Nanobody mutations against a heme-degrading domain-containing protein

The target is a heme-degrading domain-containing protein from Bacillota.

Target sequence: MDKTKLLEQEQTLQFEAFTHATGLDIALRIIAKVKERAKKTVGIRIVHNDLLILHYLMDGRGESPWLNRKEKTVMDSGHSSLHTFLYAEEVPEFKAWESNPEYAVCGGGFPIIENGEVTGVICVSGLDHLEDHNLIVESIGEVLLQTA

Starting nanobody, numbered sequentially along the chain: QVQLQESGGGLVQAGGSLRLSCTTSGFTLSTIIMSWFRQAPGEEREFVGAIFGFSGYTYYADSVKGRFTISRDNAKNTFYLQMNSLKTEDTAVYYCAALGVSVDSSGNLKRYLYWGQGTQVTVSS

The two are predicted to dock like this:
Amino acid sequence: MDKTKLLEQEQTLQFEAFTHATGLDIALRIIAKVKERAKKTVGIRIVHNDLLILHYLMDGRGESPWLNRKEKTVMDSGHSSLHTFLYAEEVPEFKAWESNPEYAVCGGGFPIIENGEVTGVICVSGLDHLEDHNLIVESIGEVLLQTA
Amino acid sequence: QVQLQESGGGLVQAGGSLRLSCTTSGFTLSTIIMSWFRQAPGEEREFVGAIFGFSGYTYYADSVKGRFTISRDNAKNTFYLQMNSLKTEDTAVYYCAALGVSVDSSGNLKRYLYWGQGTQVTVSS
């Protein structure tokens, strides 16, 4: 994934209005993709307007700090957590986050963007970090096409 | 000036095949979600399938899964709907649509949903 294509995802994958039902729909699509494609499982965390609306661990998952770390990374950067991974050598703050246990400089967090404003985050953890990222963006895209 | 133009519609017998094309201009194909919809007389517009320009991921409605395939040719700014094993229920006007971004006159990026004019597909028994 090159840096330009990643920013274009953030511009394209926005909502006119994000509801709790939208969040549930996205989570169910992520779960379905994991069951179809992977031998591992994931955890999913969704926060909207500072409210935790979903925190779900598939069978076999225990408590892990990665979902909270991805949430903080997205909210503090205003970008996907994969963006901070790709820009770490150019942005000293992101580079410093690589050694800070409060952050996750890797894929698997994506901002909820409503009309150009970040209002929350969708996080996935459990697979390779690029796969975690792709689960989110593919599921958002499907939802946007259904509401088009 | 973003434009979408469908072609390739026509009359075909049930069980047959048809390939629709959607030619795009005014935006980069790799940066958008390209999709097909259809509308039969007296019915609401129905999602058929999509291809995600940035990842190449494809997604299909259950009614066409396994029979229809979406592909793209970035060099020609064109994406395709290959329709196989056609049924009379597939008769509809087929529209291509694009979810993407453009730059407005103030330099701001704006998200847009663009539609083509549609092409008729008629499947006879």
């Amino acid at each position: 994934m090159d840096k330009t294509k990643l920013l274009e995802q953030e511009q394209t994958l926005q909502f006119e209005a994000f509801t709790h039902a939208t969040g549930l729909d996205i989570a169910l699509r992520i779960i379905a993709k994991v069951k179809e494609r992977a031998k591992k499982t994931v955890g999913i965390r969704i926060v909207h307007n500072d409210l935790l609306i979903l925190h779900y661990l598939m069978d076999g998952r225990g408590e892990s700090p990665w979902l909270n770390r991805k949430e903080k990374t997205v909210m503090d950067s205003g970008h996907s957590s994969l963006h901070t991974f790709l820009y770490a050598e150019e942005v000293p703050e992101f580079k410093a986050w690589e050694s800070n246990p409060e952050y996750a400089v890797c894929g698997g967090g994506f901002p909820i963007i409503e009309n150009g404003e970040v209002t929350g985050v969708i996080c996935v953890s459990g697979l390779d970090h690029l796969e975690d990222h792709n689960l989110i963006v593919e599921s958002i895209g499907e939802v946007l096409l259904q509401t088009a | 000036q973003v434009q979408l133009q469908e072609s390739g519609g026509g009359l075909v017998q049930a069980g047959g095949s048809l390939r629709l094309s959607c030619t795009t201009s005014g935006f980069t194909l790799s940066t958008i979600i390209m999709s097909w919809f259809r509308q039969a007389p007296g019915e609401e517009r129905e999602f058929v399938g999509a291809i995600f320009g940035f990842s190449g991921y494809t997604y299909y409605a259950d009614s066409v899964k396994g029979r229809f395939t979406i592909s793209r040719d970035n060099a020609k700014n064109t994406f395709y709907l290959q329709m196989n094993s056609l049924k009379t229920e597939d008769t509809a006007v087929y529209y291509c649509a694009a979810l993407g971004v453009s730059v407005d006159s103030s330099g701001n990026l704006k998200r847009y949903l663009y539609w083509g004019q549609g092409t008729q597909v008629t499947v006879s028994s």

All structures and effects described here come from computation, not from laboratory measurement.

Q: Is the F54W variant of the starting nanobody worth pursuing for binding?

A: Yes, it is predicted to bind far better. In CDR2, F54 rests against target Q9 and L13. Tryptophan keeps both contacts and also reaches target T12, so its larger ring probably covers this patch more fully. This candidate becomes the template, the best design so far and the one to which further mutations are made.

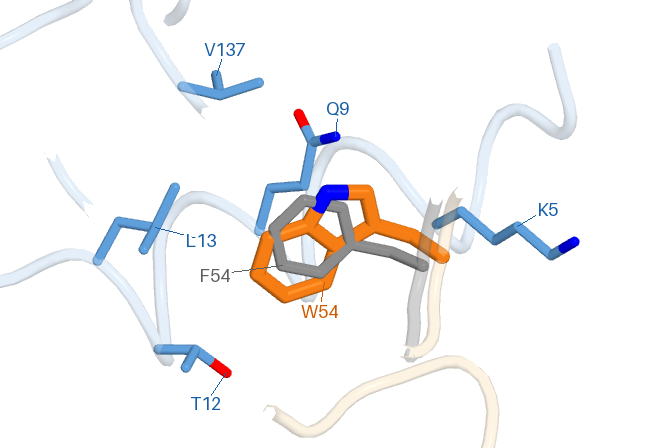
F54W is shown near target Q9, T12 and L13, with the old side chain gray, the new one orange and target residues blue. In every panel, a dashed line is a polar contact in that particular model; a bond that most other predictions lack is treated as absent in the text.

Q: What's the likely effect of Y57N?

A: Likely a large loss in binding. Y57 in CDR2 hydrogen-bonds to target K33 and E142 and lies against E138. With asparagine, the nanobody cannot be placed reliably on the target. Asparagine can form hydrogen bonds too, but presumably lacks the reach and ring surface of tyrosine. The template keeps Y57.

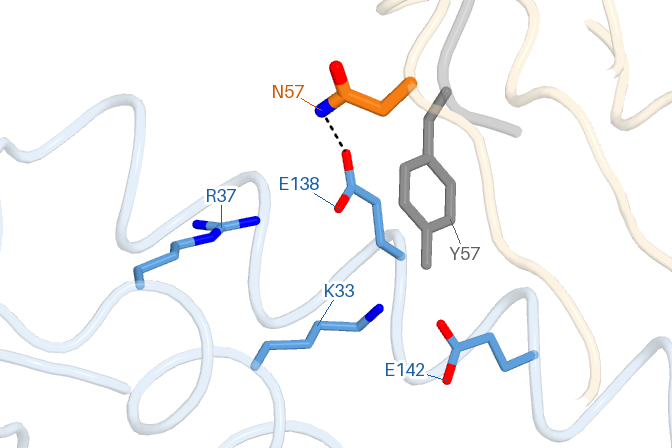
Y57N is shown with target K33, R37, E138 and E142.

Q: What is the binding consequence of L99R?

A: Greatly reduced binding is predicted. L99 in CDR3 makes a hydrophobic contact with target L144, whereas the arginine candidate has no dependable bound arrangement. A long, charged side chain is plausibly hard to bury beside a leucine. L99 stays.

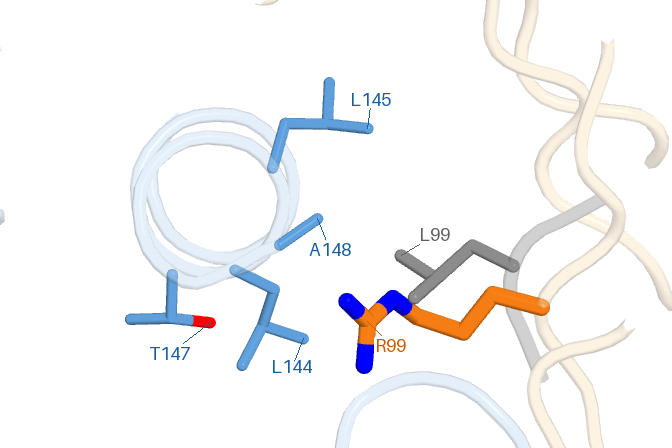
L99R is shown with target L144, L145 and A148.

Q: Is the Y57K variant worth pursuing for binding?

A: No, it is expected to bind far worse. Lysine might seem a match for target E138 and E142, but no trustworthy complex emerges to show such pairing. The mutation removes the ring and hydroxyl through which Y57 meets the target, and it may bring a positive charge too near target K33. The template is unchanged.

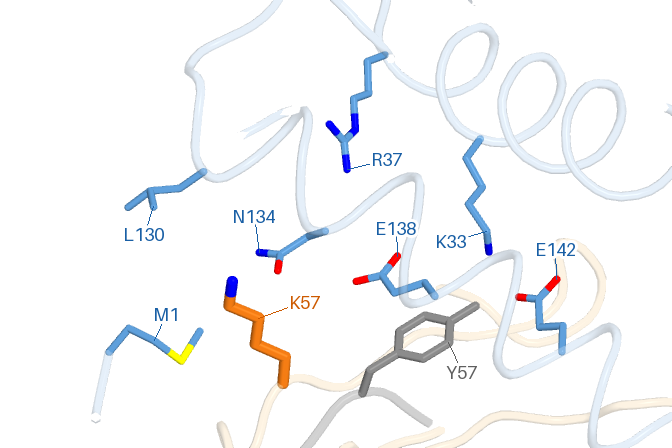
Y57K is shown with target K33, R37, E138 and E142.

Q: What's the likely effect of I33L?

A: Likely a loss in binding. I33 in CDR1 touches target L145, and leucine keeps that contact while adding target G141. Nearby, binder S35 gains target L145 and binder Y57 gains target R37, but binder F52 loses L145. The different branching may disturb the fit around L145, so extra contacts need not mean a better interface. I33 is retained.

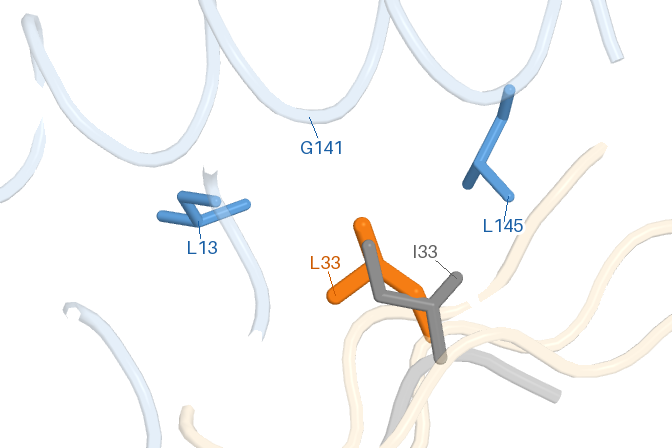
I33L is shown with target L13, G141 and L145.

Q: What does L113F mean for binding to the target?

A: Enhanced binding is predicted. L113 in CDR3 meets only target A148, while phenylalanine spans both A148 and L145. The broader ring appears to extend the hydrophobic cover over this part of the target. The template now carries F54W and L113F.

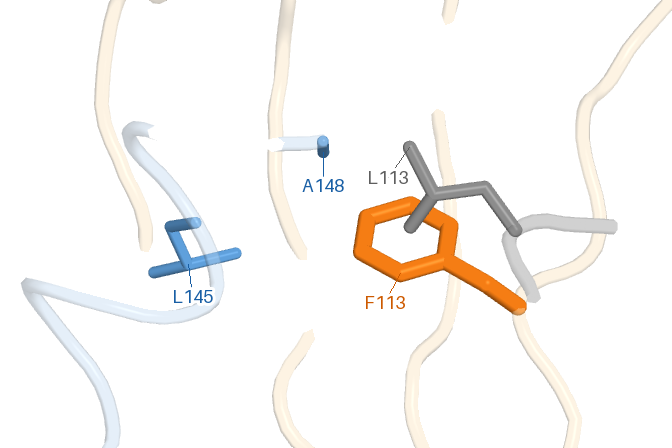
L113F is shown with target L145 and A148.

Q: Is the S30W variant worth pursuing for binding?

A: No, its modelled binding is worse. S30 in CDR1 only grazes target K5. Tryptophan lies against that lysine, but neighbouring binder T31 loses its contact with target E8. The bulky ring may gain its place at the expense of the loop's fit. The candidate is set aside.

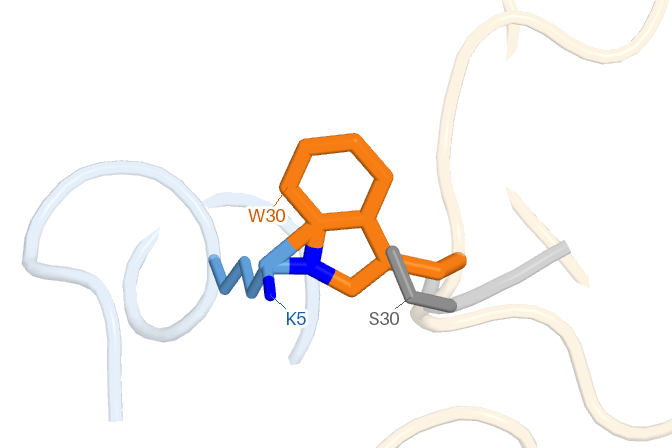
S30W is shown with target K5.

Q: What's the likely effect of L99T?

A: Likely a loss in binding. In the template, L99 contacts target T12 and L144, whereas threonine just brushes T12 and no longer reaches L144. New contacts from binder I33 to target T12 and from binder A50 to target L145 do not compensate. Together with L99R, this suggests that the position needs both the reach and the nonpolar character of leucine. L99 remains.

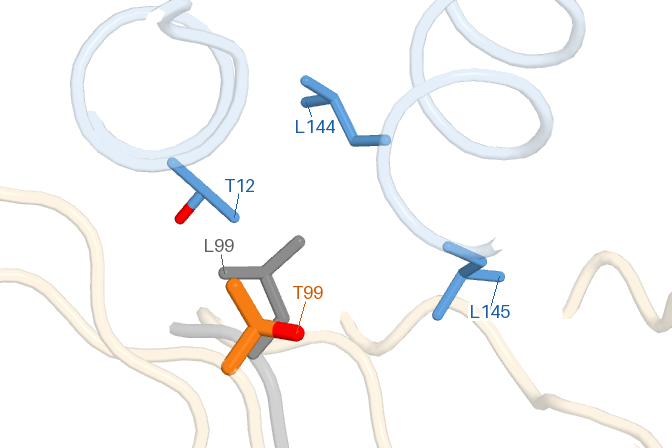
L99T is shown with target T12, L144 and L145.

Q: What is the binding consequence of S35W?

A: Sharply reduced binding is predicted. S35, at the end of CDR1, makes only glancing contact with target L145, while tryptophan presses against L145 and A148. Binder I33 gains target T12, and binder L109 gains target E8 and Q11, but binder F113 loses L145. The large ring probably crowds a space that F113 already fills well. The template keeps S35.

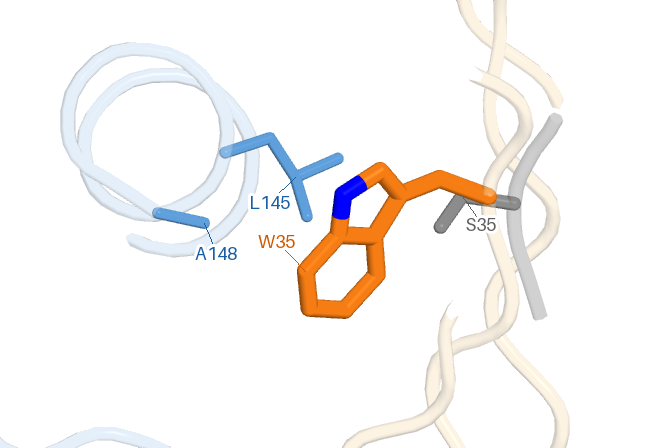
S35W is shown with target L145 and A148.

Q: Is the S30D variant worth pursuing for binding?

A: Not for binding as it stands, since the prediction is about the same. Where serine hardly meets target K5, aspartate sits against it and forms a salt bridge, and binder T31 gains a hydrogen bond to target E8. The cost of drawing charged groups away from water may cancel the benefit. The template stays as it is.

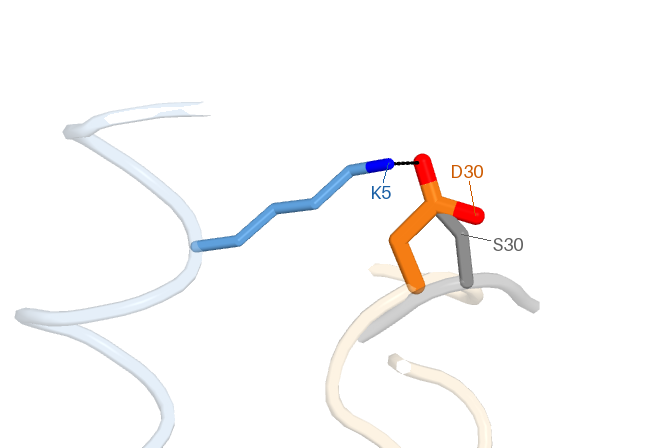
S30D is shown with target K5.

Q: What's the likely effect of W54F?

A: Likely a loss in binding. W54 contacts target Q9 and L13, and the restored phenylalanine keeps Q9 but trades L13 for target V137. A new hydrogen bond from binder S30 to target E8 does not make up the difference. The preference for tryptophan thus holds with F113 present, and W54 stays.

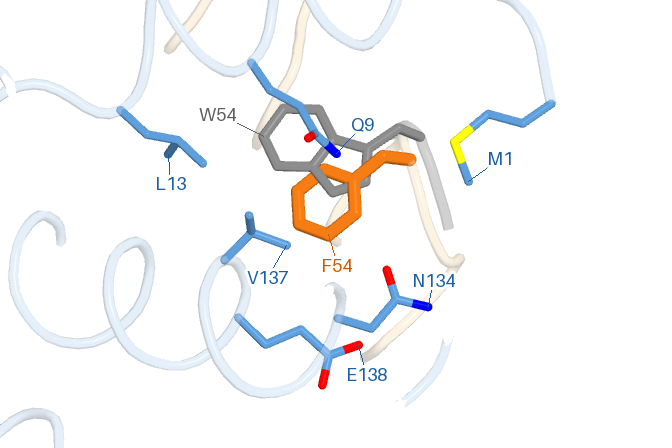
W54F is shown with target Q9, L13 and V137.

Q: What do T28D and S30D together mean for binding?

A: Enhanced binding is predicted. In CDR1, T28 has no consistent target contact, while D28 lightly touches target K5. D30 again turns a marginal contact with K5 into a salt bridge. Elsewhere, binder A50 gains target L145, binder L109 gains target Q11, and binder R111 forms a salt bridge with target E16.

Since S30D alone changes little, adding T28D makes the difference, although whether it would help without D30 is untested. A more acidic loop may suit the lysine, or may subtly reseat the nanobody. Both mutations join the template.

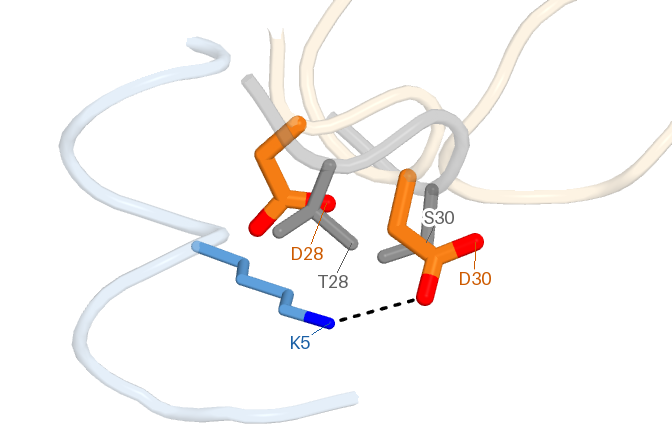
T28D and S30D are shown with target K5.

Q: Is the Y59D variant worth pursuing for binding?

A: No, it is predicted to bind worse. Y59 in CDR2 hydrogen-bonds to target R29 and Q146 and leans on E142. Aspartate still touches E142 but loses those bonds and puts one negative charge beside another, which is probably repulsive. Binder A50 also loses target L145. Y59 is kept.

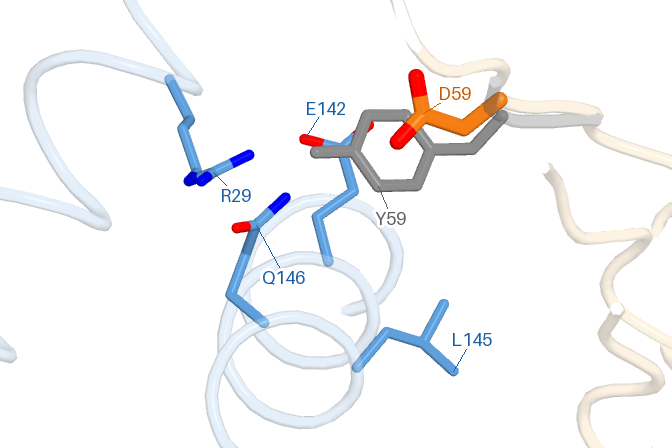
Y59D is shown with target R29, E142 and Q146.

Q: What's the likely effect of combining F52R and W54Y?

A: Likely a large loss in binding. In CDR2, F52 covers target E138, G141 and L145, while W54 covers target M1, Q9, T12 and L13. The candidate's position on the target is too uncertain to assign new contacts. Disrupting both sets of aromatic packing could explain the loss, but the share due to each mutation is unknown. Neither is carried forward.

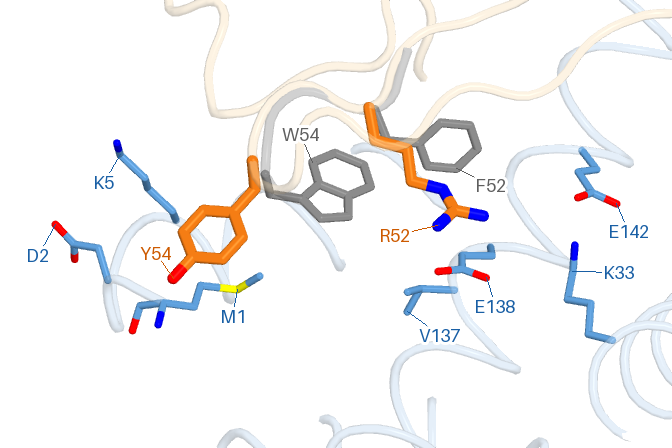
F52R and W54Y are laid onto the template's pose, with target M1, K5, V137, E138 and E142.

Q: What is the binding consequence of I33V with Y57K?

A: Greatly reduced binding is predicted. In the template, I33 touches target L145, and Y57 engages target K33, E138 and E142. The candidate gives no reliable complex. Y57K already causes a large predicted loss alone on an earlier template and may be enough here, so the effect of valine cannot be separated. The template is unchanged.

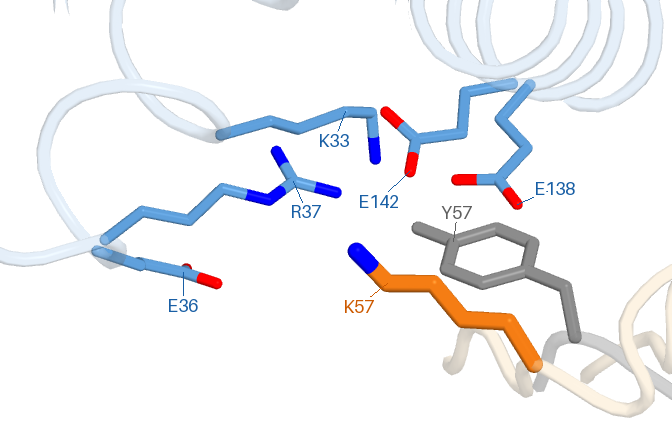
Y57K is shown with target K33, R37, E138 and E142.

The best design overall carries T28D, S30D, F54W and L113F. Its interface is modelled with confidence, and it is predicted to bind far better than the starting nanobody.

Final sequence: QVQLQESGGGLVQAGGSLRLSCTTSGFDLDTIIMSWFRQAPGEEREFVGAIFGWSGYTYYADSVKGRFTISRDNAKNTFYLQMNSLKTEDTAVYYCAALGVSVDSSGNLKRYFYWGQGTQVTVSS

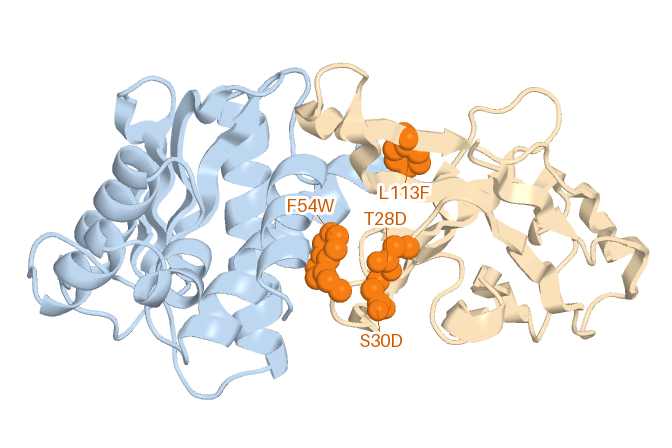
The final complex is shown with the target pale blue, the binder pale orange and the side chains that differ from the start as orange spheres.

The predictions favor a close hydrophobic fit around target L144, L145 and A148, supplied by binder I33, F37, F47, A50, F52, L99 and F113. Within that cluster, they prefer isoleucine to leucine at 33, phenylalanine to leucine at 113, and leucine to threonine or arginine at 99. They also favor a broad tryptophan at binder 54 against target Q9, T12 and L13, and tyrosines at binder 57 and 59, which combine packing with hydrogen bonds to target K33, E142, R29 and Q146. Near target K5, paired aspartates at binder 28 and 30 do better than D30 alone.

The predictions argue against tryptophan at binder 30 or 35, against giving up either tyrosine, and against an acid at binder 59 beside target E142. An added contact is no assurance of stronger predicted binding, especially when a neighbouring residue loses its own.